# Antibody recognition of a mixed polar and nonpolar site on a restriction endonuclease

A surface that mixes hydrocarbon with charge poses a chemical problem: a partner must cover the nonpolar groups without stranding polar ones away from water. This site, on a gammaproteobacterial restriction endonuclease, has strands bearing isoleucine, leucine and charged side chains, together with a polar helical face. The binder is an antibody Fv. All structures and binding effects described here come from computation and are not laboratory measurements.

Target sequence: MKIEVACLKNASTKDKGDLLEGLSKKLLEAQGYVVINEIRIVGAELDLLCKHKISGKEIYVECKAQKENIASSILRQLWGTVESEEYNEGWLITTSEFTKDAKGFIEKWKQKPKDKSARLSFYSPQDVIDSLISASTALLTMQQMS

Starting antibody: VH: QVQLVQSGAEVKKPGSSVKVSCKASGYTIRQYSMHWVRQAPGQGLEWIGYIDPKHGSIEYNQKFKDKATITADESTNTAYMELSSLRSEDTAVYYCARFHFAFRYWGQGTLVTVSS VL: DIQMTQSPSTLSASVGDRVTITCSASSSVSDLHWYQQKPGKAPKLLIYTVKYLKSGVPARFSGSGSGTEFTLTISSLQPDDFATYYCHQQSESSSTFGQGTKVEVK

Numbering is sequential along each chain. Antibody residues are marked VH or VL, and unmarked residues belong to the target. Each design is made from and compared with the template, the best design so far.

## 1. VH 101 and VL 55

Tryptophan in place of both VH Phe101 and VL Ser55 is predicted to be severely damaging. In the template, VH Phe101 of CDR-H3 lies against Asn37, Glu38, Ile39, Asp47, Leu48, Leu49 and Tyr60, whereas VL Ser55 of CDR-L2 only grazes Glu86. No reliable complex emerges. The larger indole may crowd the phenyl ring's site, although the substitutions are not separated.

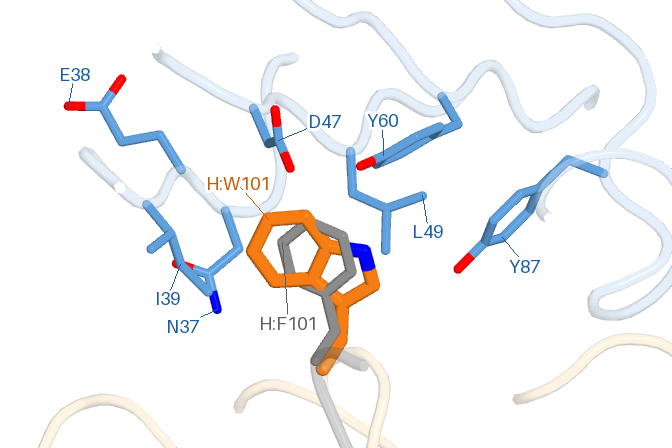
Tryptophan (orange) in place of VH Phe101 (gray), with target residues including Ile39, Leu49 and Tyr60 (blue). Here and below, any dashes link polar atoms that lie close in one sampled model; the text goes by what most predictions agree on, which may be fewer bonds.

## 2. VH 54, VH 101 and VL 31

With arginine in place of VH Lys54, tyrosine in place of VH Phe101 and threonine in place of VL Asp31, predicted affinity decreases sharply. The original lysine, in CDR-H2, pairs with Glu45 near the like-charged Lys64, and the CDR-L1 aspartate hydrogen-bonds to Asn37. The variant's placement is uncertain. Burying tyrosine's hydroxyl is one possible cost.

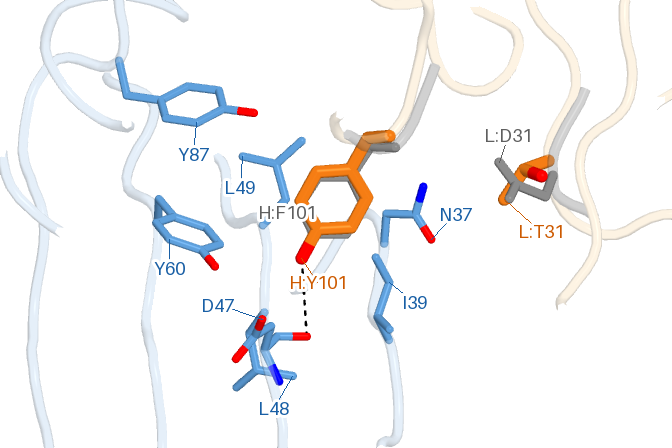
Tyrosine at VH 101 and threonine at VL 31, with Asn37, Ile39 and Leu49.

## 3. VL 92

Asparagine in place of VL Glu92 is predicted to be advantageous. Neither side chain holds a steady target contact from this CDR-L3 position, and VL Thr49 loses its packing against Asn37, so the contacts do not explain the gain. Shedding negative charge may suit a site rich in carboxylates. This design becomes the template.

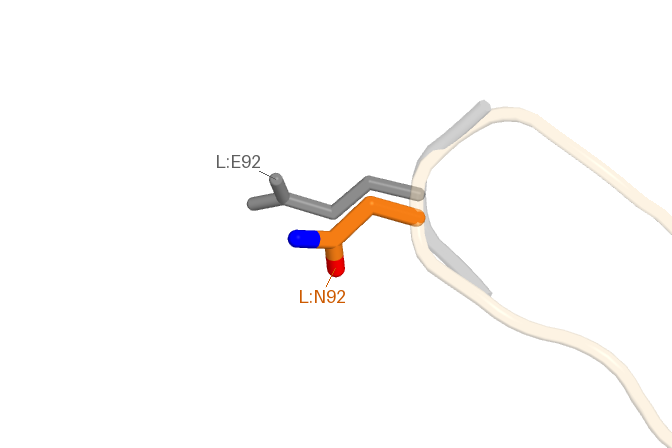
Asparagine in place of VL Glu92, with no target residue close enough to draw.

## 4. VH 32 and VH 101

Arginine in place of VH Tyr32, together with leucine in place of VH Phe101, is expected to hurt greatly. The CDR-H1 tyrosine normally packs against and hydrogen-bonds to Thr81 on the helical face. Aromatic rings are thus removed from both the helical and strand contacts, and the model finds no dependable binding mode.

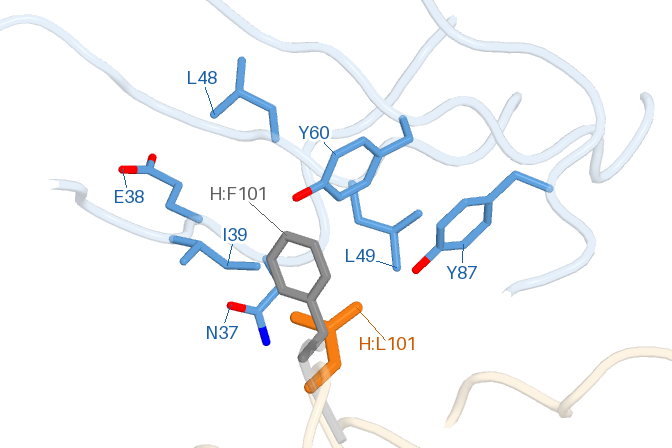
Leucine in place of VH Phe101, with Ile39, Leu48, Leu49 and Tyr60.

## 5. VH 55

Isoleucine in place of VH His55 is predicted to weaken binding greatly. The CDR-H2 histidine rests on Ile41, which might seem to invite an aliphatic partner, yet the variant cannot be placed with confidence. The flat shape or polar nitrogens of imidazole may matter here, with Glu45 nearby.

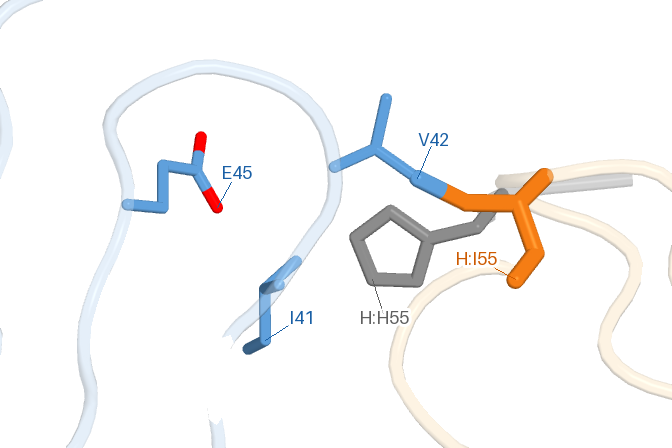
Isoleucine in place of VH His55, with Ile41, Val42 and Glu45.

## 6. VH 101

Serine in place of VH Phe101 brings a steep decrease in predicted affinity. No convincing complex remains, and this time the loss belongs to that position alone. A small polar side chain presumably leaves Ile39, Leu49 and Tyr60 without the cover the ring provides.

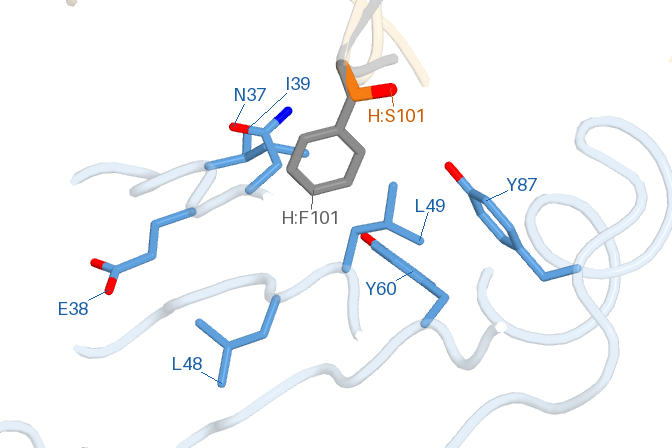
Serine in place of VH Phe101, with Ile39, Leu49 and Tyr60.

## 7. VH 101 and VH 105

Tyrosine in place of VH Phe101 and leucine in place of VH Tyr105 are together predicted to be highly damaging. VH Tyr105, in CDR-H3, packs against Ser84 and hydrogen-bonds to its backbone, a bond that leucine's side chain cannot make. With the binding mode unresolved, either that loss or the added hydroxyl at VH 101 could be responsible.

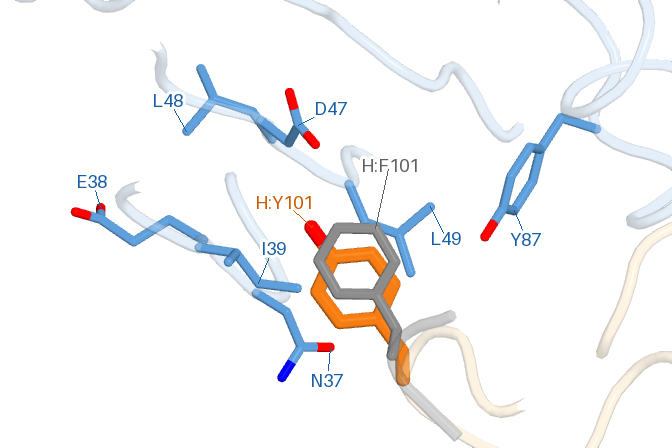
Tyrosine in place of VH Phe101, with Ile39, Asp47 and Leu49.

## 8. VH 101

Leucine in place of VH Phe101, on its own, is expected to hurt badly. The antibody again lacks a well-defined position on the target, so this substitution could by itself account for design 4. Hydrophobicity is apparently insufficient: the strand surface seems to need the breadth and flatness of a phenyl ring.

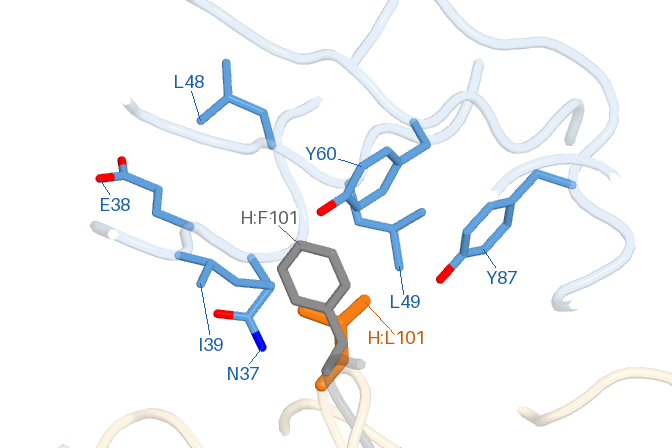
Leucine in place of VH Phe101, with Asn37, Ile39, Leu49 and Tyr60.

## 9. VH 32 and VL 52

Lysine in place of both VH Tyr32 and VL Tyr52 is predicted to weaken binding severely. The first tyrosine engages Thr81, and the second, in CDR-L2, lies against Ile36 and Lys51. No trustworthy arrangement is found. Flexible cations probably replace this packing poorly, and one could be repelled by Lys51.

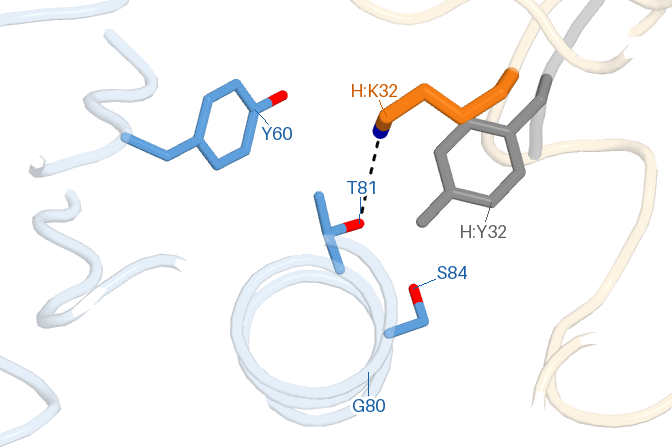
Lysine in place of VH Tyr32, with Gly80, Thr81 and Ser84.

## 10. VL 31

With tyrosine in place of VL Asp31, predicted affinity increases. The aspartate's hydrogen bond to Asn37 gives way to ring packing against the same residue, while VL Gln90 gains a hydrogen bond to it. Asn37 thus appears to receive cover while keeping a polar partner. The tyrosine joins the template.

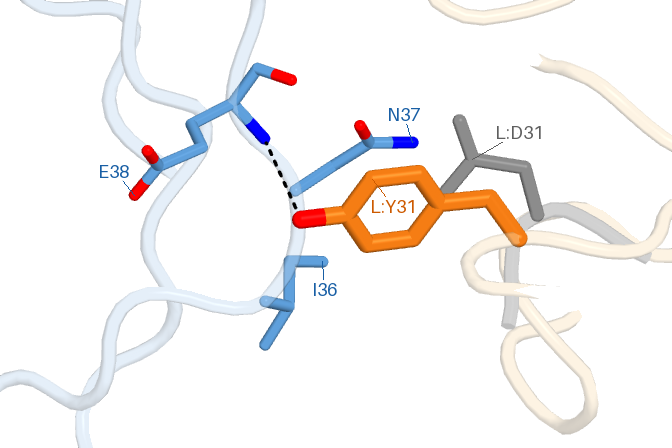
Tyrosine in place of VL Asp31, with Ile36, Asn37 and Glu38.

## 11. VH 101 and VL 52

Tryptophan in place of VH Phe101, with phenylalanine in place of VL Tyr52, is predicted to be very damaging. The VL substitution keeps a ring that could meet Ile36 and Lys51, but no credible complex forms in the model. Suspicion falls on the bulky tryptophan, shared with design 1, though it is never tested alone.

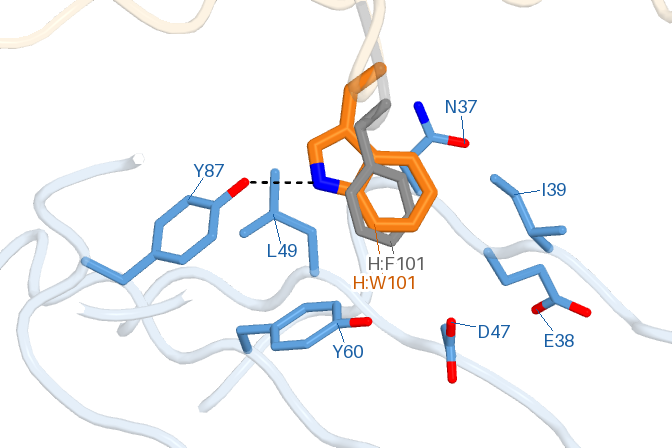
Tryptophan in place of VH Phe101, with Ile39, Leu49 and Tyr60.

## 12. VH 32 and VL 31

Asparagine in place of VH Tyr32 and leucine in place of VL Tyr31 cause a large decrease in predicted affinity. Leucine still packs against Asn37, but the short asparagine scarcely reaches Thr81. VH Gln31 shifts from Gln77 to Gly80, and VH Arg104 and VH Tyr105 lose packing against Glu85 and Ser84, respectively. VH Arg98 gains packing against Glu85 and VH Lys54 a salt bridge to Glu62, evidently without compensating. The pattern suggests a loosened hold on the helical face.

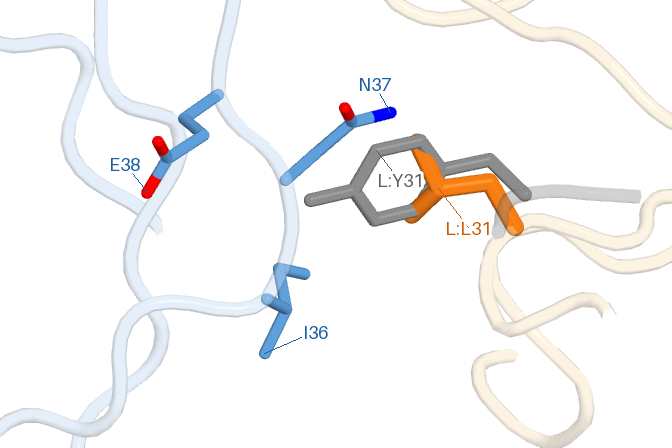
Leucine in place of VL Tyr31, with Ile36, Asn37 and Glu38.

## 13. VH 98, VH 100 and VH 101

Serine in place of VH Arg98, with tyrosine in place of both VH His100 and VH Phe101, is expected to hurt severely. In the template, the arginine hydrogen-bonds to Ser84 and pairs with Glu85. The histidine sits against Tyr60, Thr81, Glu85 and Tyr87, hydrogen-bonding to the last. Removing a charge while enlarging adjacent rings may disrupt this CDR-H3 network, but the variant's geometry is too uncertain to tell.

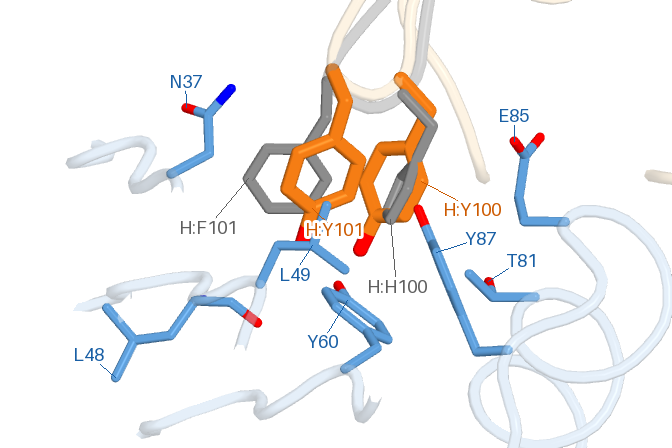
Tyrosines at VH 100 and VH 101, laid onto the template's pose, with Leu49, Tyr60, Glu85 and Tyr87.

## 14. VH 32, VL 93 and VL 94

Phenylalanine in place of VH Tyr32, arginine in place of VL Ser93 and leucine in place of VL Ser94 are together predicted to strengthen binding. Phenylalanine keeps the packing against Thr81 without the hydrogen bond, suggesting that the ring matters more than the hydroxyl. Neither CDR-L3 serine has a steady contact, nor does the leucine, but the long arginine reaches Ile39 and Ile41. VL Asn92 also gains a hydrogen bond to the Arg40 backbone. Credit cannot be divided, and all three substitutions are carried forward.

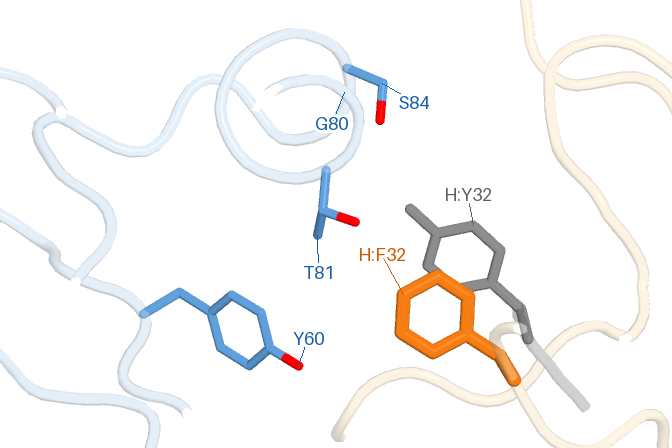
Phenylalanine in place of VH Tyr32, with Gly80, Thr81 and Ser84.

## 15. VH 30 and VL 92

Asparagine in place of VH Arg30 and aspartate in place of VL Asn92 are predicted to be tolerated, with essentially no change. The CDR-H1 arginine has no steady contact, and its replacement merely brushes Gln77. Aspartate preserves the packing and backbone hydrogen bond at Arg40, so negative charge alone seems no obstacle at VL 92. VH Lys54 gains a salt bridge to Glu62. The template is unchanged.

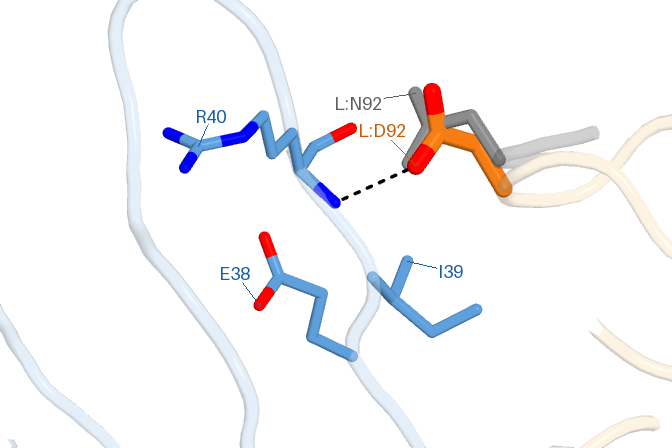
Aspartate in place of VL Asn92, with Glu38, Ile39 and Arg40.

## 16. VL 31, VL 90 and VL 92

Aspartate in place of VL Tyr31, isoleucine in place of VL Gln90 and glutamate in place of VL Asn92 are predicted to weaken binding. The template's tyrosine by now packs against Ile36 and Asn37 and hydrogen-bonds to the Glu38 backbone, whereas aspartate offers only a bond to Asn37. The contacts of VL 90 with Asn37 and VL 92 with Arg40 disappear, and VL Arg93 leaves Ile39 and Ile41. These CDR-L3 contacts may depend on one another.

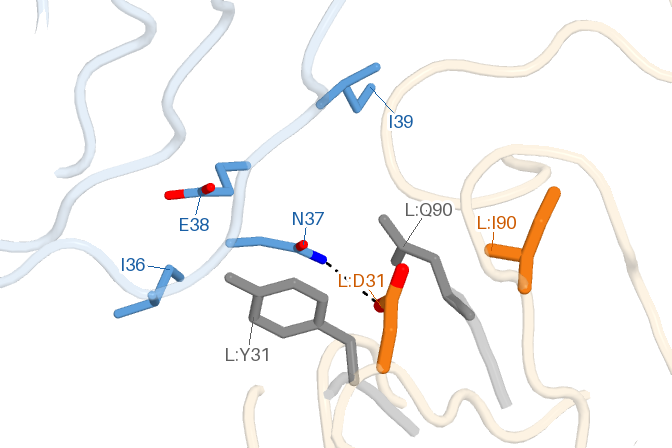
Aspartate at VL 31 and isoleucine at VL 90, with Ile36, Asn37, Glu38 and Ile39.

## 17. VH 31 and VH 104

Leucine in place of VH Gln31, with lysine in place of VH Arg104, is expected to help. In CDR-H1, leucine retains the Gln77 contact and also covers Gly80. In CDR-H3, lysine keeps the Glu85 salt bridge, adding packing there and a hydrogen bond to Tyr87. VH Phe32 extends onto Ser84 and Glu85, while VH Lys54 pairs with Glu62 and escapes Lys64. A closer fit to the helical face plausibly explains the joint gain, and both substitutions are kept.

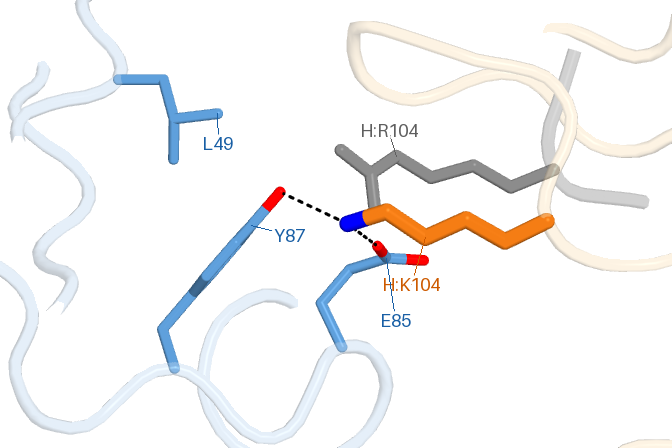
Lysine in place of VH Arg104, with Leu49, Glu85 and Tyr87.

## What the target asks of a binder

Design 17 is the best overall, with a confidently modelled interface and predicted binding far stronger than at the start. It accumulates VH Leu31, VH Phe32, VH Lys104, VL Tyr31, VL Asn92, VL Arg93 and VL Leu94.

Final antibody: VH: QVQLVQSGAEVKKPGSSVKVSCKASGYTIRLFSMHWVRQAPGQGLEWIGYIDPKHGSIEYNQKFKDKATITADESTNTAYMELSSLRSEDTAVYYCARFHFAFKYWGQGTLVTVSS VL: DIQMTQSPSTLSASVGDRVTITCSASSSVSYLHWYQQKPGKAPKLLIYTVKYLKSGVPARFSGSGSGTEFTLTISSLQPDDFATYYCHQQSNRLSTFGQGTKVEVK

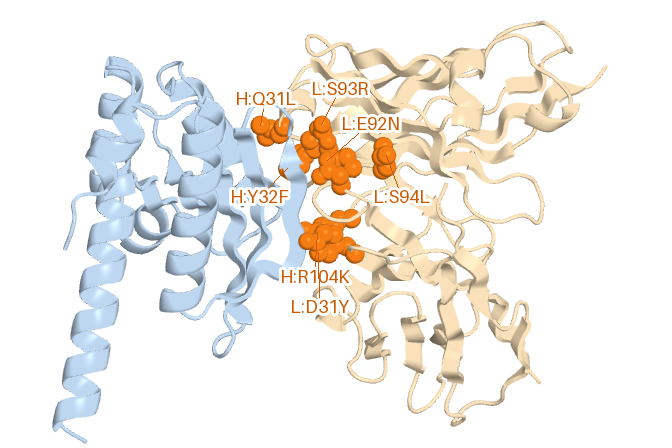
The final complex, with the target pale blue, the antibody pale orange and the substituted side chains as orange spheres.

The predictions favor phenylalanine at VH 101, spanning Ile39, Leu49 and Tyr60, and histidine at VH 55, beside Ile41 and Glu45. On the helical face, the favored combination is leucine at VH 31, an aromatic ring at VH 32, and cations at VH 98 and VH 104 for Glu85, with VH His100 bonding to Tyr87. Along the strand from Ile36 to Ile41, it is tyrosine at VL 31 and VL 52, short or medium hydrogen-bonding side chains at VL 92 and VL 90, and the reach of arginine at VL 93. Much of this evidence comes from combined substitutions.

The clearest things to avoid, according to the predictions, are leucine or serine at VH 101 and isoleucine at VH 55. Larger rings at VH 101 and nonaromatic residues at VH 32 also fare poorly, though only in combination with other changes.